# A nanobody against a DUF4375 domain-containing protein

The nanobody covers a largely helical surface of a DUF4375 domain-containing protein from Chitinophagaceae. Aromatic and leucine side chains share this surface with arginines and glutamates, and backbone is exposed where a helix ends in a short loop.

Target sequence: MPPRLHPVRSTYSVLAAHCRGENSSEAWADWALELMGAGYDSEHIVLLAGTTPPFNGFEMDRLTARALAEAGIDASDTEQVLREYAWYLAHRSLGGAMTYKEAVRRLSRGCSELDYPADLLAFYELNDIYDDPVLYGYREDELAARAESELCAWLQAFEAGTSA

Starting nanobody: QVQLVESGGGLVQAGGSLRLSCAASGSIANALRAGWYRQAPGKQRELVAAIIRGTFIDYADSVKGRFTLSRDNAKNTVYLQMNSLKPEDTAVYYCNVKLERDYWGQGTQVTVSS

Numbering is sequential along each chain and follows no antibody scheme. The binder's CDR2 lies across the target helix bearing W87 to G95, CDR1 sits near target L94 and C152, and CDR3 reaches target E148. From the framework, Y37 hydrogen-bonds to the backbone of target G95, and L47 rests against target A97.

All structures and binding changes described here are computational predictions, not experimental observations. Each round tests a binder mutation against the baseline, the best design so far.

## Round 1: E100T

E100T is predicted to make a much better binder. Neither glutamate nor threonine at this CDR3 position holds a steady target contact, and binder D58 loses its packing against target R92, so the contacts do not explain the gain. Removing a negative charge from the loop that approaches target E148 may help. E100T joins the baseline.

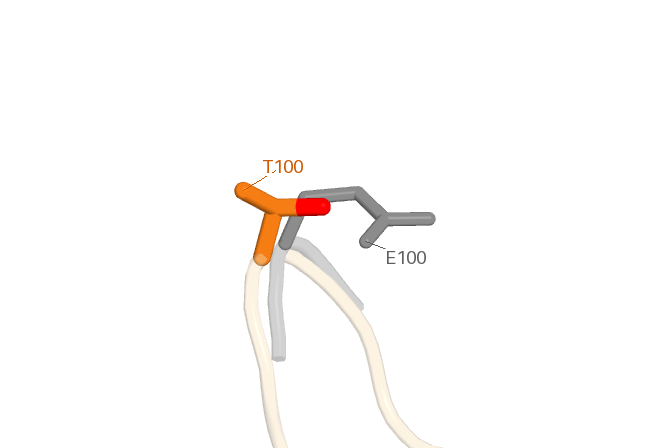
Binder mutation E100T, with the old side chain gray and the new one orange; target residues, blue in close-ups, are too distant to appear. Only one of the repeated predictions is pictured each time, with dashes for its possible hydrogen bonds; only those that persist from model to model count as bonds in the text.

## Round 2: F56W

With F56W, the binder is expected to bind far less tightly. In CDR2, F56 nestles against target R9, W87, Y88 and H91. The variant has no reliable modelled position, possibly because the larger indole does not fit among these residues. F56 is retained.

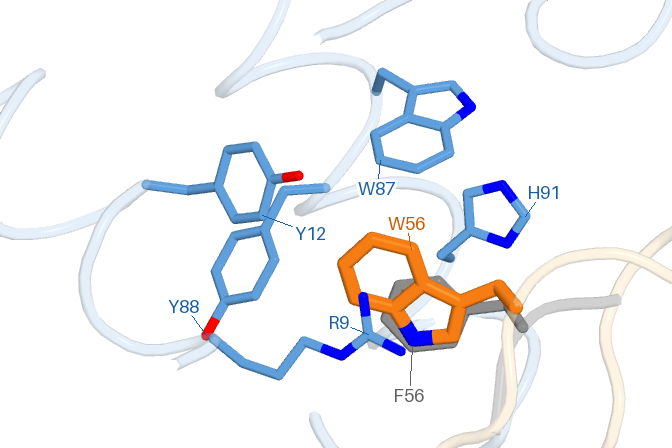
F56W beside target R9, Y12, W87, Y88 and H91.

## Round 3: T55V

Applied to the baseline, T55V strongly disfavors predicted binding. T55 in CDR2 has no persistent target contact and the variant cannot be placed with confidence, so contacts offer no explanation. Valine replaces a hydroxyl with a methyl, which might disturb the loop's shape or solvation. Threonine stays.

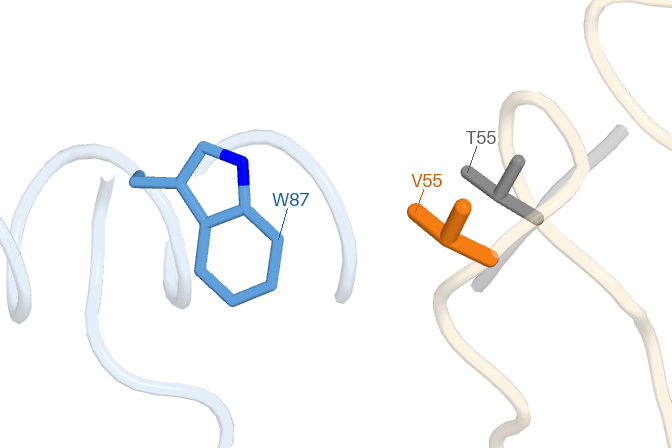
T55V near target W87.

## Round 4: I52T

The prediction for I52T is a much worse binder. I52 in CDR2 lies against target H91, L94 and G95, whereas the variant finds no convincing binding orientation. Smaller and more polar, threonine probably covers this helix end poorly. The mutation is dropped.

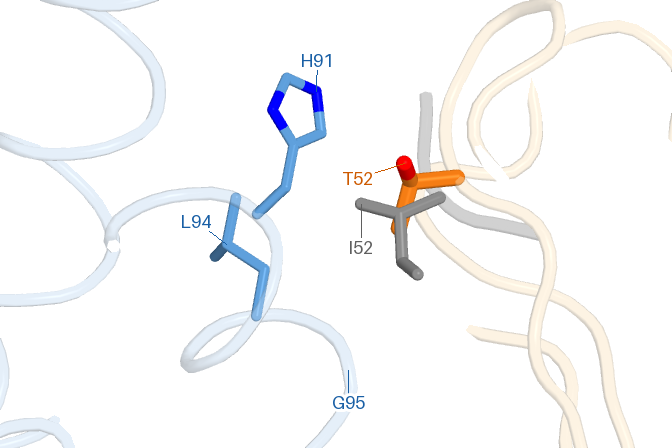
I52T superposed on the baseline pose, with target H91, L94 and G95.

## Round 5: L32V

With L32V, computed binding is far weaker. L32 in CDR1 fits against target L94, E148 and C152. The variant's placement is uncertain, but valine is also hydrophobic, which suggests that leucine's reach and shape matter here. L32 is kept.

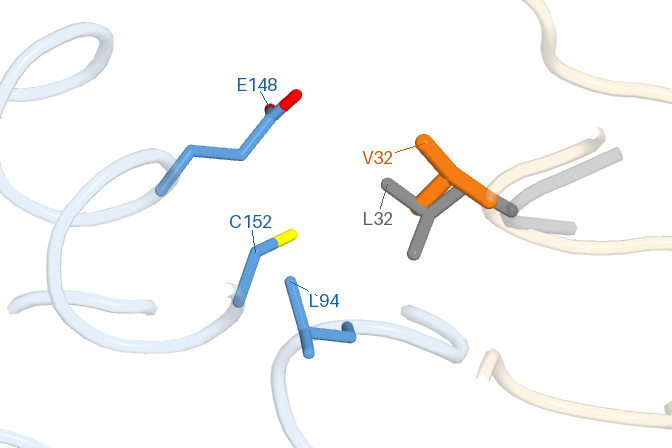
L32V among target L94, E148 and C152.

## Round 6: F56Q

Introducing F56Q is predicted to impair binding severely. The model no longer settles on a complex once the ring against target R9, W87, Y88 and H91 is gone. A flexible, polar amide is plausibly a poor partner for this largely aromatic patch. The baseline stands.

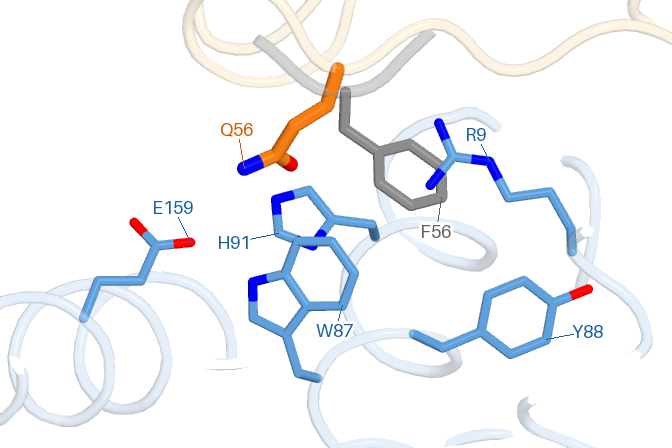
F56Q overlaid on the baseline pose, with target R9, W87, Y88, H91 and E159.

## Round 7: F56Y

F56Y probably gives a much worse binder, according to the model. Tyrosine preserves the ring that meets the target's aromatic patch, yet no dependable arrangement emerges. Its added hydroxyl may be crowded, or buried without a hydrogen-bond partner. Phenylalanine remains.

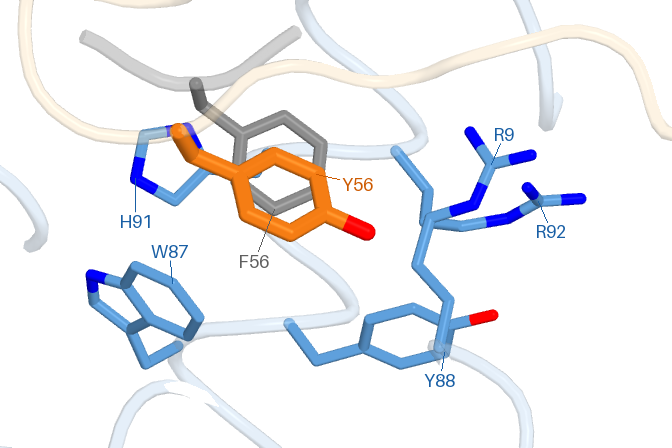
F56Y beside target R9, W87, Y88, H91 and R92.

## Round 8: K98S

With K98S, the nanobody is expected to hold the target far less tightly. K98 in CDR3 forms a salt bridge with target E148. Serine has neither the charge nor the length for this, which may explain why the variant lacks a well-defined bound position. It is set aside.

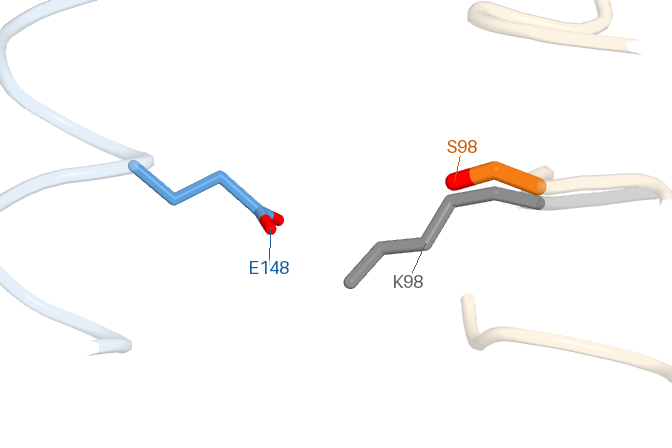
K98S superposed on the baseline pose, with target E148.

## Round 9: R33S

On the baseline, R33S weighs heavily against predicted binding. R33 in CDR1 hydrogen-bonds to the backbone of target L94, near a helix end where free carbonyls typically welcome a positive donor. Serine is probably too short to substitute, although its contacts cannot be assigned reliably. R33 stays.

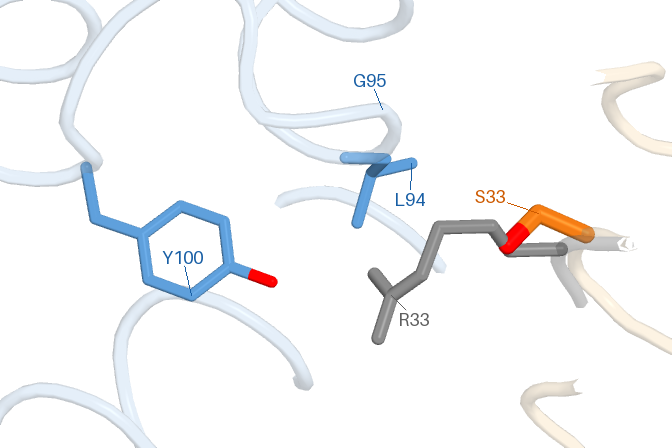
R33S overlaid on the baseline pose, with target L94, G95 and Y100.

## Round 10: D58N

D58N is modelled as a much poorer binder. D58 in CDR2 makes a salt bridge with target R92, while the variant yields no trustworthy complex. Asparagine is similar in size but neutral, pointing to the negative charge as the useful feature. Aspartate is retained.

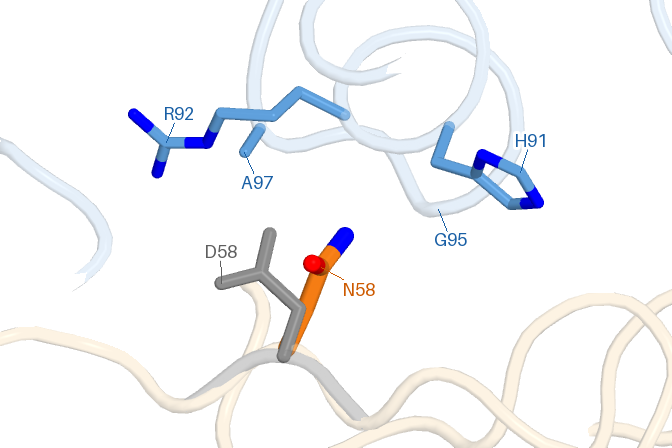
D58N superposed on the baseline pose, with target H91, R92, G95 and A97.

## Round 11: R53T

With R53T, expected affinity falls sharply. R53 in CDR2 leans on target L155 and forms a salt bridge with target E159. Short, neutral threonine presumably fills neither role, and the variant's orientation is unresolved. The baseline is unchanged.

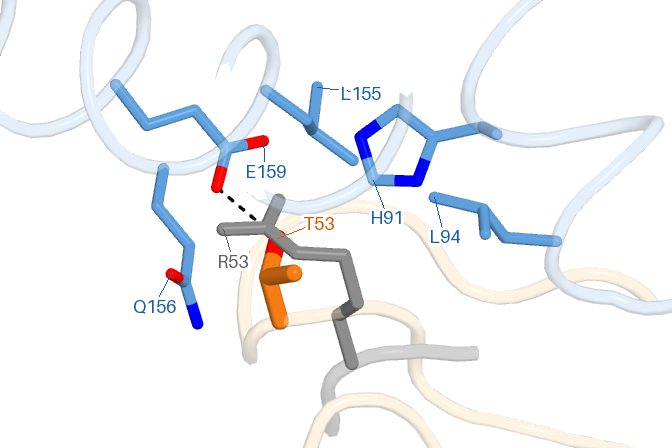
R53T among target H91, L94, L155, Q156 and E159.

## Round 12: R33K

Applied to the baseline, R33K greatly disfavors binding in the model. Lysine keeps the positive charge, but no credible complex preserves the hydrogen bond to the target L94 backbone. Charge alone thus seems insufficient, and arginine's longer reach and planar guanidinium may be needed. R33 is kept.

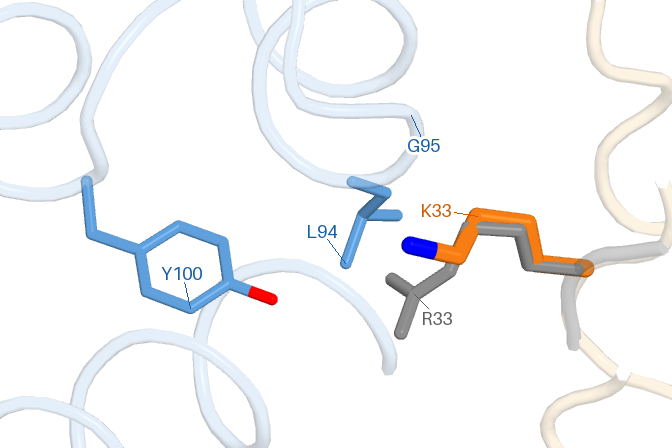
R33K overlaid on the baseline pose, with target L94, G95 and Y100.

## Round 13: F56I

F56I is predicted to make a far weaker binder. The contacts of F56 with target R9, W87, Y88 and H91 give way to an uncertain placement. Isoleucine is hydrophobic but branched, and together with the earlier substitutions it suggests a site suited to a flat, unsubstituted phenyl ring. The mutation is discarded.

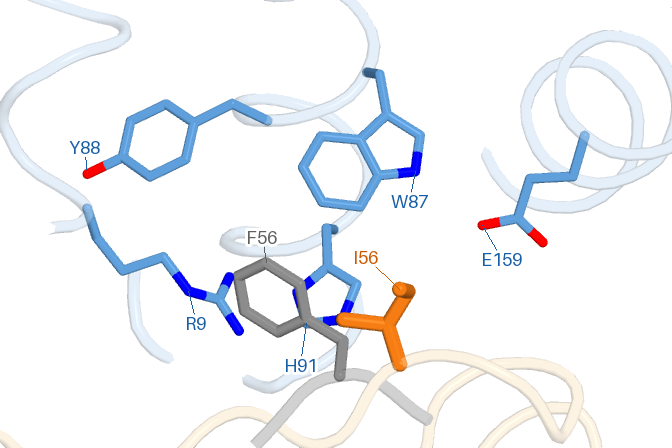
F56I beside target R9, W87, Y88, H91 and E159.

## Round 14: K98N

With K98N, the binder is expected to bind much less tightly. Asparagine can donate hydrogen bonds but cannot replace the salt bridge to target E148, and the model finds no clear binding mode. As with serine, lost charge and reach are the likely causes. The baseline holds.

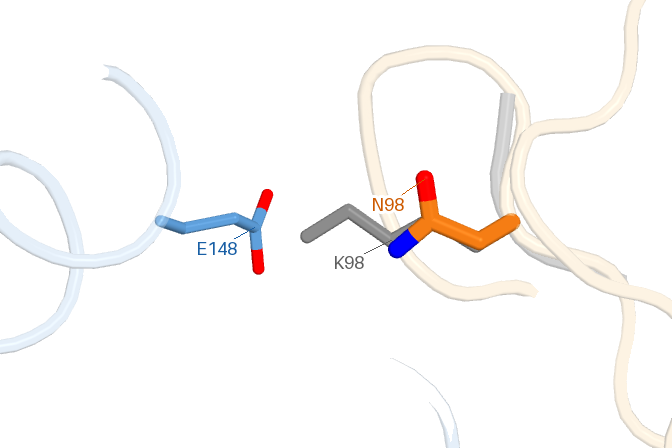
K98N superposed on the baseline pose, with target E148.

## Round 15: K98R

Added to the baseline, K98R strongly favors predicted binding. Arginine maintains the salt bridge that lysine makes with target E148, and binder R33 now also forms one with that glutamate. The gain plausibly comes from this shared engagement of the carboxylate by CDR1 and CDR3. K98R joins E100T in the baseline.

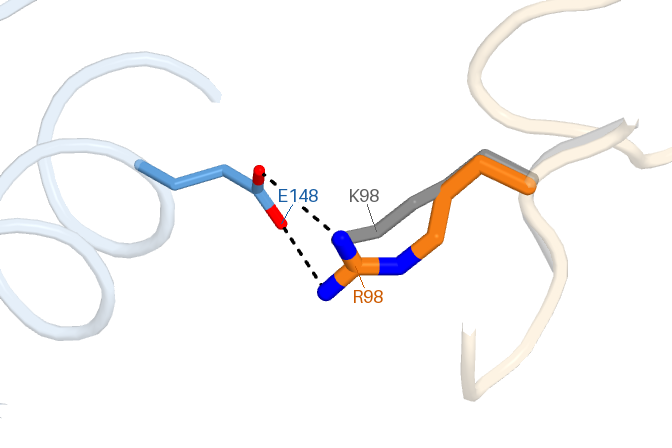
K98R beside target E148.

## Round 16: I57L

I57L is probably a neutral change, with predicted binding about the same. Isoleucine and leucine at this CDR2 position both merely graze target R9, so exchanging the isomers seems to alter little at the interface. The baseline keeps I57.

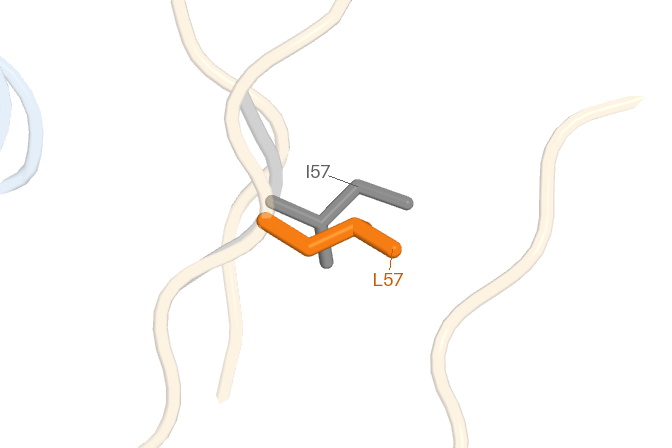
I57L, with no target residue near enough to be drawn.

## Round 17: R33Y

With R33Y, modelled binding is far weaker. R33 now supplies both the hydrogen bond to the target L94 backbone and a salt bridge to target E148. A rigid, neutral phenol is unlikely to reproduce this combination, and the variant cannot be positioned reliably. Arginine remains.

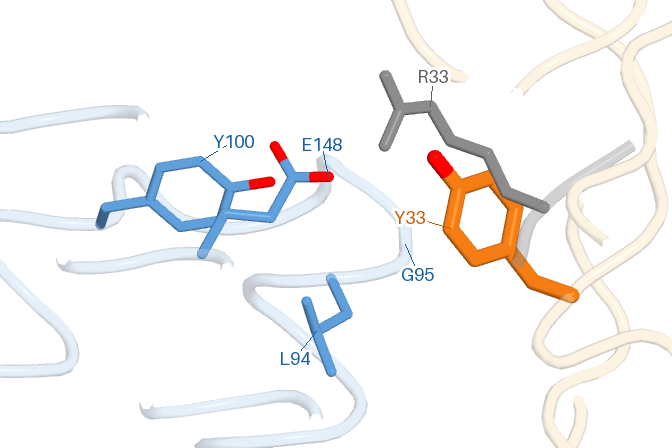
R33Y among target L94, G95, Y100 and E148.

## Round 18: D58Y

Applied to the baseline, D58Y is computed to weaken binding greatly. It removes the carboxylate paired with target R92 and leaves the complex ill-defined. Bulk may contribute, but lost charge is the explanation it shares with D58N. D58 is retained.

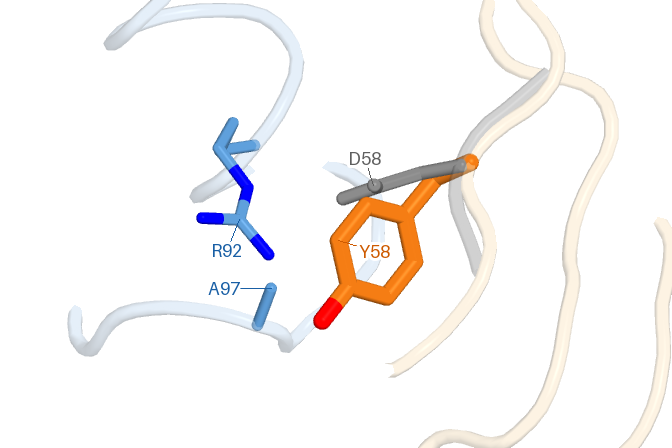
D58Y overlaid on the baseline pose, with target R92 and A97.

## The final design: E100T+K98R

The best design is E100T+K98R, which has a confidently modelled interface and is predicted to bind far better than the starting nanobody.

Final sequence: QVQLVESGGGLVQAGGSLRLSCAASGSIANALRAGWYRQAPGKQRELVAAIIRGTFIDYADSVKGRFTLSRDNAKNTVYLQMNSLKPEDTAVYYCNVRLTRDYWGQGTQVTVSS

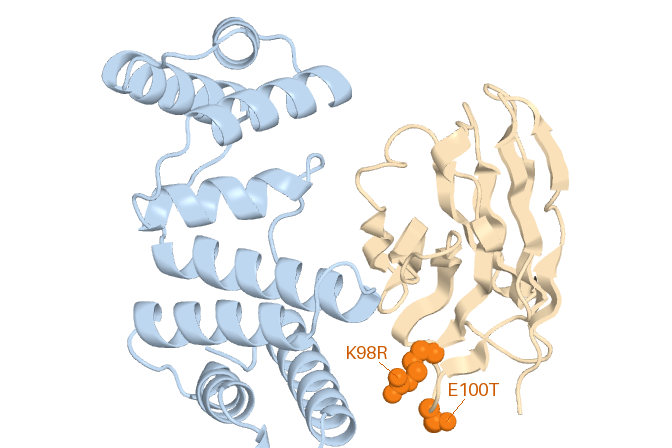
The final complex, with the target pale blue, the binder pale orange and the side chains changed by E100T+K98R as orange spheres.

## What the target wants from a binder

The predictions favor closely fitted nonpolar side chains: phenylalanine at binder position 56 against target R9, W87, Y88 and H91, isoleucine at 52 over target H91, L94 and G95, and leucine at 32 against target L94, E148 and C152. Framework Y37 and L47 add contacts around target G95 and A97, though their importance is untested.

They also favor complementary charges. Binder R33 and R98 share target E148, with R33 also bonding to the target L94 backbone. Binder D58 pairs with target R92, and binder R53 pairs with target E159 while hydrogen-bonding to target H91 in the final model. At binder position 100, threonine is preferred to glutamate despite making no steady contact.

The changes to avoid, on these predictions, are neutralizing a salt-bridge partner, shortening L32 or I52, and altering the F56 ring. Chemical similarity is little protection: F56Y, R33K and even T55V, outside the steady contacts, are all expected to weaken binding greatly.